# Antibody recognition of an AsnC family transcriptional regulator

The target was an AsnC family transcriptional regulator from Rhizobiaceae, possibly a single domain of it.

Target sequence: MKPIFVQLRCTPGKTYEVADALYKTELVSELYSTSGDWDLLAKVYLPEGEEIGRFVNEKIACIPGIERSLTTMTFTAF

Starting antibody Fv, with heavy (HC) and light (LC) chains each numbered sequentially: VH: QVHLQQSGAELMKPGASVKISCKATGYTLERKFTEWVKQRPGHGLEWLGEIFSFRGKIHYNEKFKGKATFTTDTSSNTAYMQLSSLTSEDSAVYYCSRFGQGSAMAYWGQGTSVTVSS VL: DIVMTQATPSIPVTPGESVSISCRSNKSVASKNGVNFLYWFLQRPGQSPRLLIFRATERASGVPDRFSGSGSGTAFTLRISRVEAADVGIYFCLQDYELPYTFGAGTKLELK

Nothing was measured at the bench: all structures and all changes in binding are a model's predictions.

## Round 1

HC Arg98→Phe with LC Tyr101→Ile sharply lowered predicted affinity, and the starting design remained the parent. HC Arg98 had formed a salt bridge with target Glu26, and LC Tyr101 a hydrogen bond with target Lys24. Neither hydrophobic newcomer could make such a bond, but the variant could not be placed reliably on the target, leaving the cause uncertain.

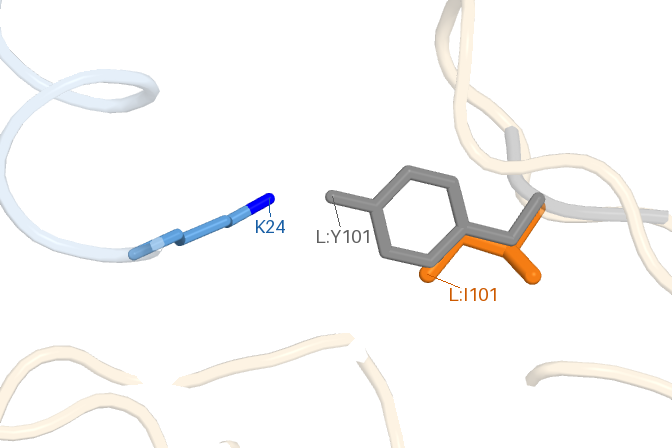
LC Tyr101→Ile near target Lys24, overlaid on the parent's pose, with the old side chain gray, the new one orange and target residues blue. In every panel, a dashed line is a polar contact in that particular model; the text goes by what most predictions agree on, which may be fewer bonds.

## Round 2

HC Arg98→Glu left predicted affinity essentially unchanged and was not kept. The salt bridge with target Glu26 gave way to two neighboring negative charges. Tolerance of this reversal suggested that the original pairing contributed little, as can happen when water screens charged groups.

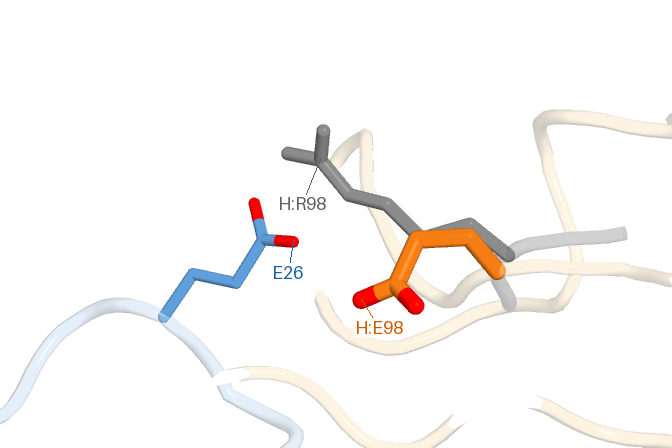
HC Arg98→Glu beside target Glu26.

## Round 3

With HC Phe33→Tyr and HC Lys57→Tyr, predicted affinity fell steeply, so the parent stood. In CDR-H1, Phe33 had rested against target Asp20 and Lys24; in CDR-H2, Lys57 had paired with that same aspartate. An added hydroxyl or a lost charge could have been responsible, but no dependable model of the complex emerged.

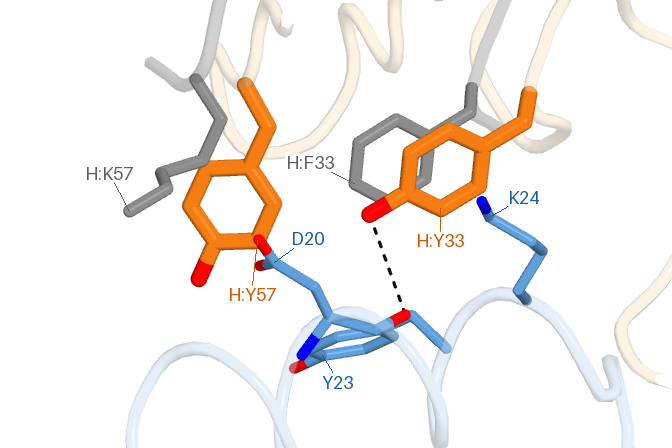
HC Phe33→Tyr and HC Lys57→Tyr with target Asp20, Tyr23 and Lys24.

## Round 4

HC Phe52→Met and HC Arg98→Lys raised predicted affinity, and the variant became the parent. HC Met52 still lay against target Tyr23, and HC Lys98 preserved the salt bridge with target Glu26. Nearby, HC Phe54 now met target Tyr23, and HC His59 hydrogen-bonded to target Asp20. Flexible methionine may have helped CDR-H2 settle against the helix, although neither replacement was tested alone.

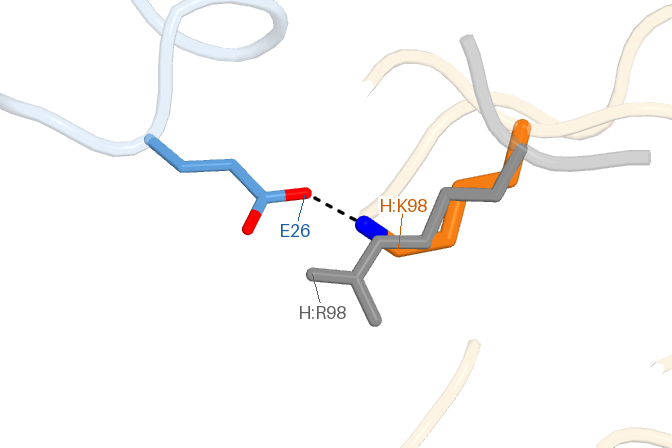
HC Arg98→Lys beside target Glu26.

## Round 5

Combining HC Lys98→Arg with LC Tyr97→Phe brought a large fall in predicted affinity; both were discarded. The salt bridge to target Glu26 and the LC contact with target Pro64 survived, but CDR-H3 rearranged. HC Phe99 left target Lys24, HC Gln101 moved from target Leu27 to Ala21 and Lys24, and HC Gly102 lost its backbone hydrogen bond with target Thr25. This shift or the missing tyrosine hydroxyl may have been costly.

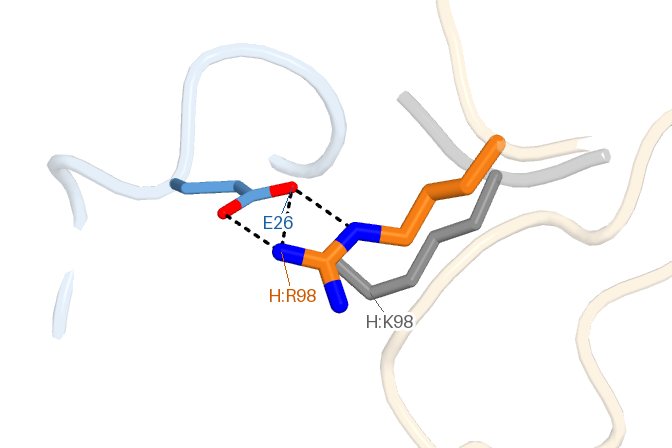
HC Lys98→Arg beside target Glu26.

## Round 6

Predicted affinity dropped markedly with HC Phe33→Ile, which was rejected. The ring had spanned target Asp20 and Lys24, one helical turn apart, whereas isoleucine reached only Lys24. HC His59 also lost its hydrogen bond to target Asp20, and renewed contacts from HC Arg55 to target Asp20 and Tyr23 did not compensate. The site appeared to need phenylalanine's flat shape as well as its hydrophobicity.

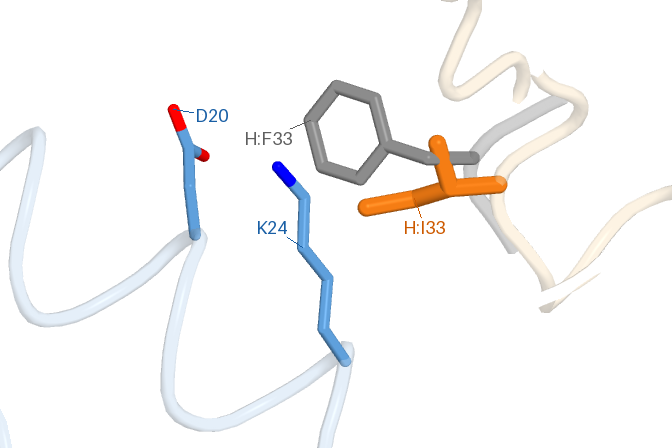
HC Phe33→Ile with target Asp20 and Lys24.

## Round 7

HC Phe99→Tyr made no appreciable difference to predicted affinity, and the parent was retained. Either ring lay against target Lys24, so there seemed to be room for a hydroxyl. The contact between HC Gln101 and target Leu27 disappeared, as did the backbone bond from HC Gly102 to target Thr25, suggesting that those losses alone did not explain round 5.

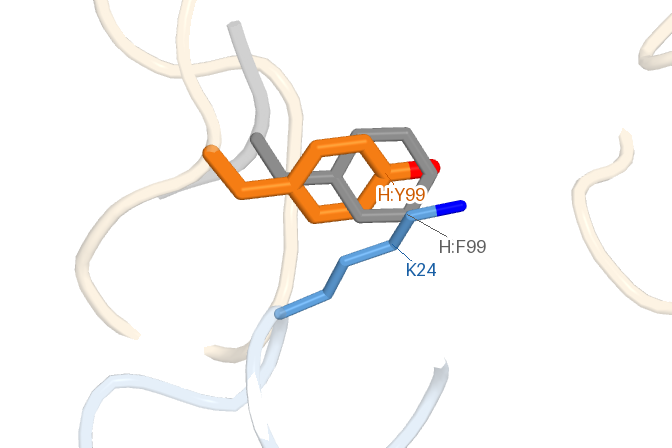
HC Phe99→Tyr beside target Lys24.

## Round 8

HC Lys32→Val together with LC Tyr97→Arg lowered predicted affinity and was set aside. HC Val32 still touched target Glu26 but could not reproduce lysine's salt bridge. LC Arg97 stayed against target Pro64, though without the aromatic face that often suits a proline ring. Either loss could have accounted for the decline.

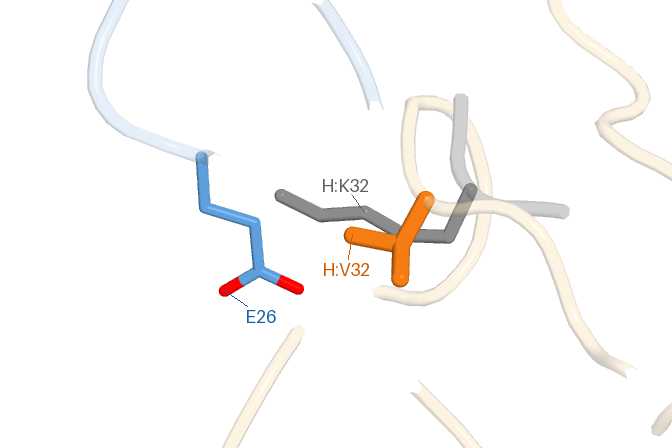
HC Lys32→Val beside target Glu26.

## Round 9

On HC Arg55→Met, predicted affinity rose, giving a new parent. Although Arg55 had engaged the target in the starting design, it made no persistent contact in the parent, and neither did methionine. Elsewhere, HC Lys57 gained packing against target Asp20 and LC Phe37 against target Ile63, while HC Phe54 left target Tyr23. The benefit was presumably indirect, perhaps from removing an unpaired charge near HC Lys57.

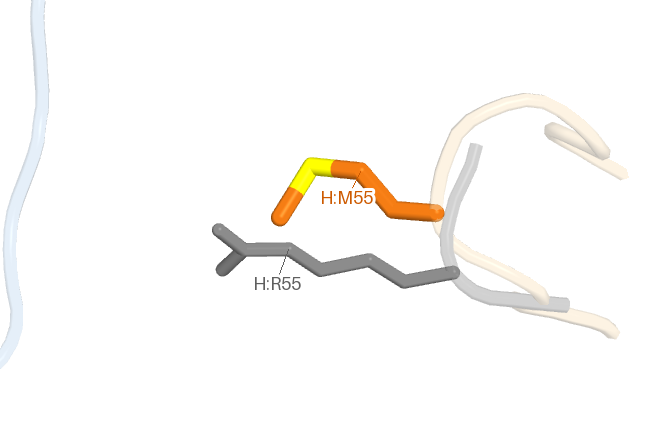
HC Arg55→Met, with no target residue near enough to be drawn.

## Round 10

HC Gln101→Ile and LC Tyr101→Trp caused predicted affinity to fall substantially, and neither was adopted. The HC side chain exchanged contact with target Leu27 for Glu26, while LC Phe37 lost target Ile63. Tryptophan touched target Lys24 without making tyrosine's hydrogen bond. As in round 1, losing the LC Tyr101 hydroxyl accompanied a large decline, though a second replacement again clouded the interpretation.

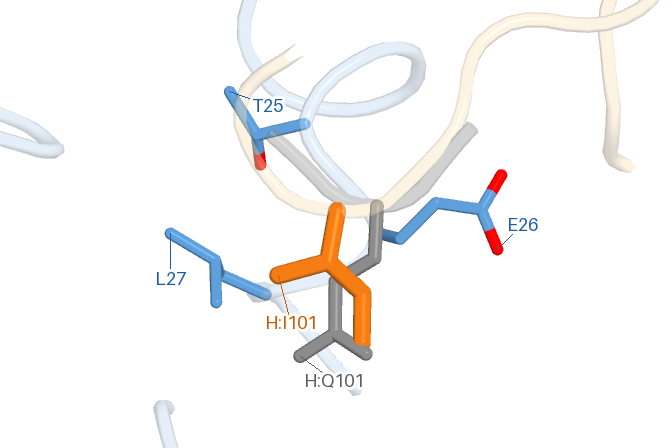
HC Gln101→Ile with target Thr25, Glu26 and Leu27.

## Round 11

A steep fall in predicted affinity followed LC Phe37→Trp with LC Tyr97→Ile, leaving the parent in place. Tryptophan covered the same target loop residues, Cys62, Ile63 and Pro64, but isoleucine only grazed Pro64. CDR-L1 also shifted: LC Asn33 traded both hydrogen bonds with target Asn57 for one to the Cys62 backbone. The larger ring may have displaced its neighbors while the shorter side chain left the proline poorly covered.

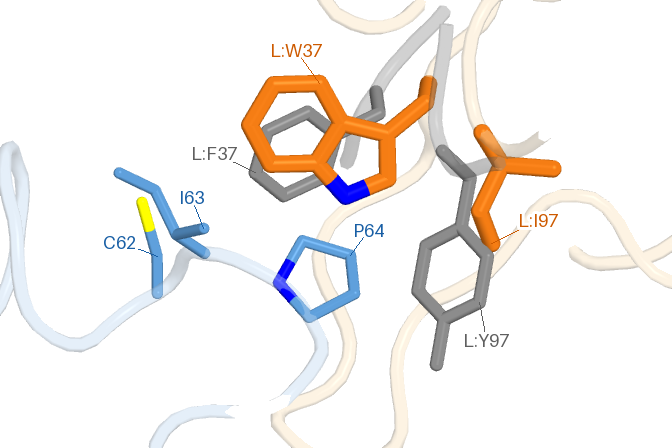
LC Phe37→Trp and LC Tyr97→Ile with target Cys62, Ile63 and Pro64.

## Round 12

HC Lys32→His and LC Asn33→Ser reduced predicted affinity and were not carried forward. Histidine, usually neutral, offered target Glu26 a hydrogen bond in place of a salt bridge. Serine kept contact with target Cys62 but lost asparagine's bonds to the backbone and side chain of target Asn57, probably for lack of reach. LC Phe37 also slipped off target Ile63.

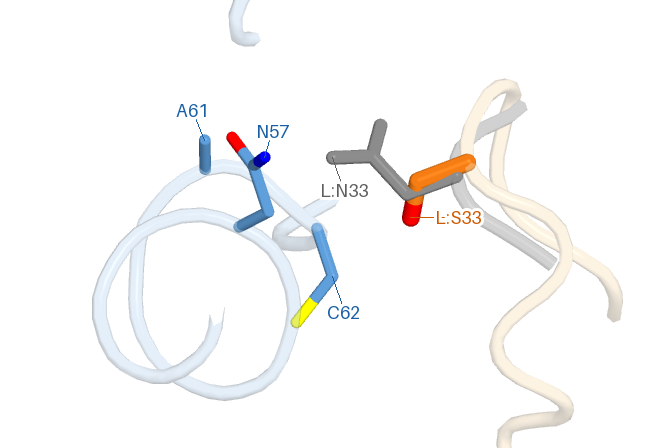
LC Asn33→Ser with target Asn57, Ala61 and Cys62.

## Round 13

With HC Lys57→Arg and HC Gly102→Leu, predicted affinity rose, and this variant took over as parent. Arginine maintained the salt bridge to target Asp20 and extended to Tyr16. Leucine preserved the backbone hydrogen bond with target Thr25 while adding nonpolar packing against Thr25, Leu27 and Lys59. HC Phe54 regained target Tyr23, although LC Phe37 lost target Ile63. Both replacements added contact without sacrificing their polar bonds, so either may have helped.

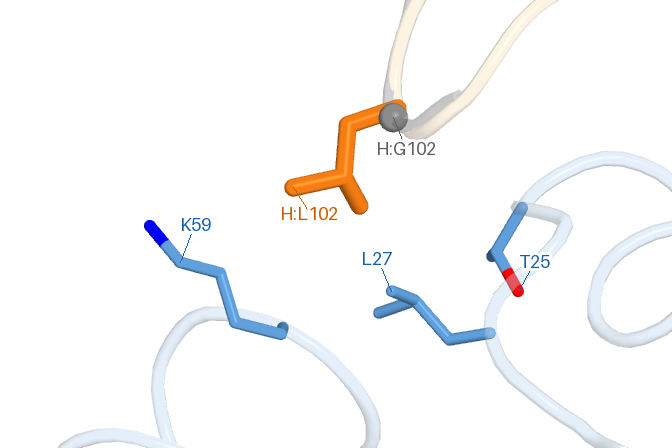
HC Gly102→Leu with target Thr25, Leu27 and Lys59.

## Round 14

HC Arg57→Lys paired with LC Asn33→Val sent predicted affinity down sharply, and the parent was kept. Lysine retained the salt bridge with target Asp20 but gave up Tyr16. Valine touched target Asn57 and Cys62, yet its side chain could form no hydrogen bonds. HC Leu102 also lost its backbone bond to target Thr25. Alongside rounds 11 and 12, this suggested that the LC bonds to target Asn57 mattered, without isolating them.

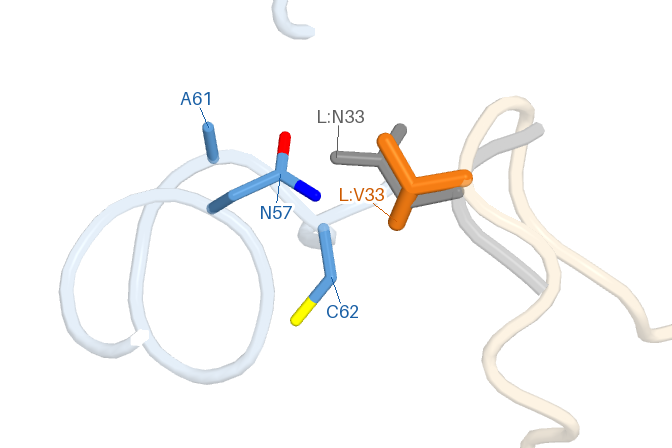
LC Asn33→Val with target Asn57, Ala61 and Cys62.

## Round 15

Predicted affinity fell heavily with HC Arg31→Leu and HC Gly100→Leu, and both were dropped. HC Arg31 had hydrogen-bonded to target Tyr23; leucine there made no lasting contact. HC Gly100 had skimmed target Lys24, Thr25 and Glu26. Its replacement pressed against Glu26, while HC Phe99 lost target Lys24 and HC Gln101 lost target Glu26 and Leu27. The added bulk may have pushed CDR-H3 away.

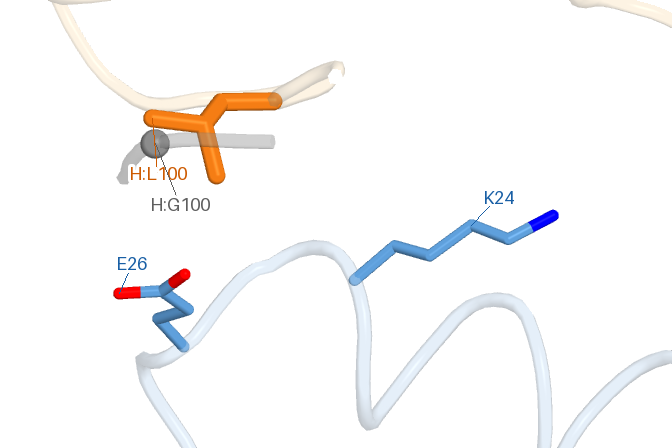
HC Gly100→Leu with target Lys24 and Glu26.

## The resulting design

The best design came from round 13 and carried HC Phe52→Met, Arg55→Met, Lys57→Arg, Arg98→Lys and Gly102→Leu, with the LC unchanged. Its predicted affinity was far above that of the starting design, and its interface was modelled with confidence.

Final sequences: VH: QVHLQQSGAELMKPGASVKISCKATGYTLERKFTEWVKQRPGHGLEWLGEIMSFMGRIHYNEKFKGKATFTTDTSSNTAYMQLSSLTSEDSAVYYCSKFGQLSAMAYWGQGTSVTVSS VL: DIVMTQATPSIPVTPGESVSISCRSNKSVASKNGVNFLYWFLQRPGQSPRLLIFRATERASGVPDRFSGSGSGTAFTLRISRVEAADVGIYFCLQDYELPYTFGAGTKLELK

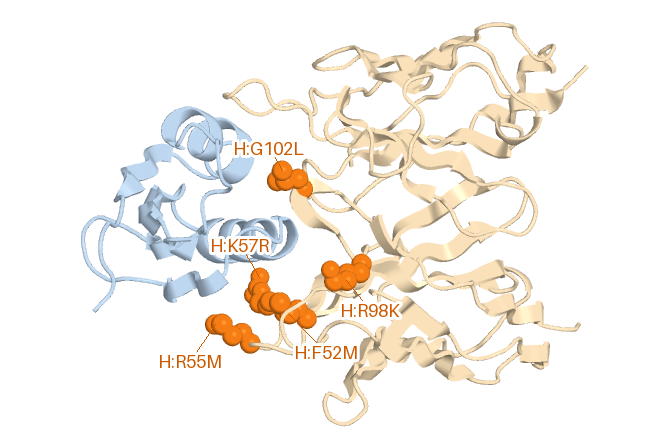
The whole final complex, with the target pale blue, the antibody pale orange and side chains differing from the start as orange spheres.

## What the target asks of a binder

Along the target helix from Tyr16 to Lys24, the predictions favored HC Phe33 across Asp20 and Lys24, with HC Arg57 and His59 bonding to Asp20. Target Tyr23 took nonpolar packing from HC Met52 and Phe54 and a hydrogen bond from HC Arg31. Target Lys24 was held by HC Glu50, the LC Tyr101 hydroxyl and either phenylalanine or tyrosine at HC position 99. Just outside the contact, HC Met55 was preferred to arginine.

Around target Thr25 to Leu27, the favored arrangement placed HC Lys32 and Lys98 against Glu26, although position 98 had tolerated charge reversal in the starting design. Glycine remained at HC position 100, while a hydrophobic side chain fitted at 102. From target Asn57 to Pro64, the predictions favored the amide of LC Asn33 and the rings of LC Phe37 and Tyr97.

The clearest change to avoid was exchanging the HC Phe33 ring for a branched aliphatic group. The evidence from paired replacements was less certain, but argued against adding bulk at HC Gly100 or LC Phe37, altering LC Tyr97, and giving up the polar bonds of HC Arg31, HC Lys32, LC Asn33 or LC Tyr101.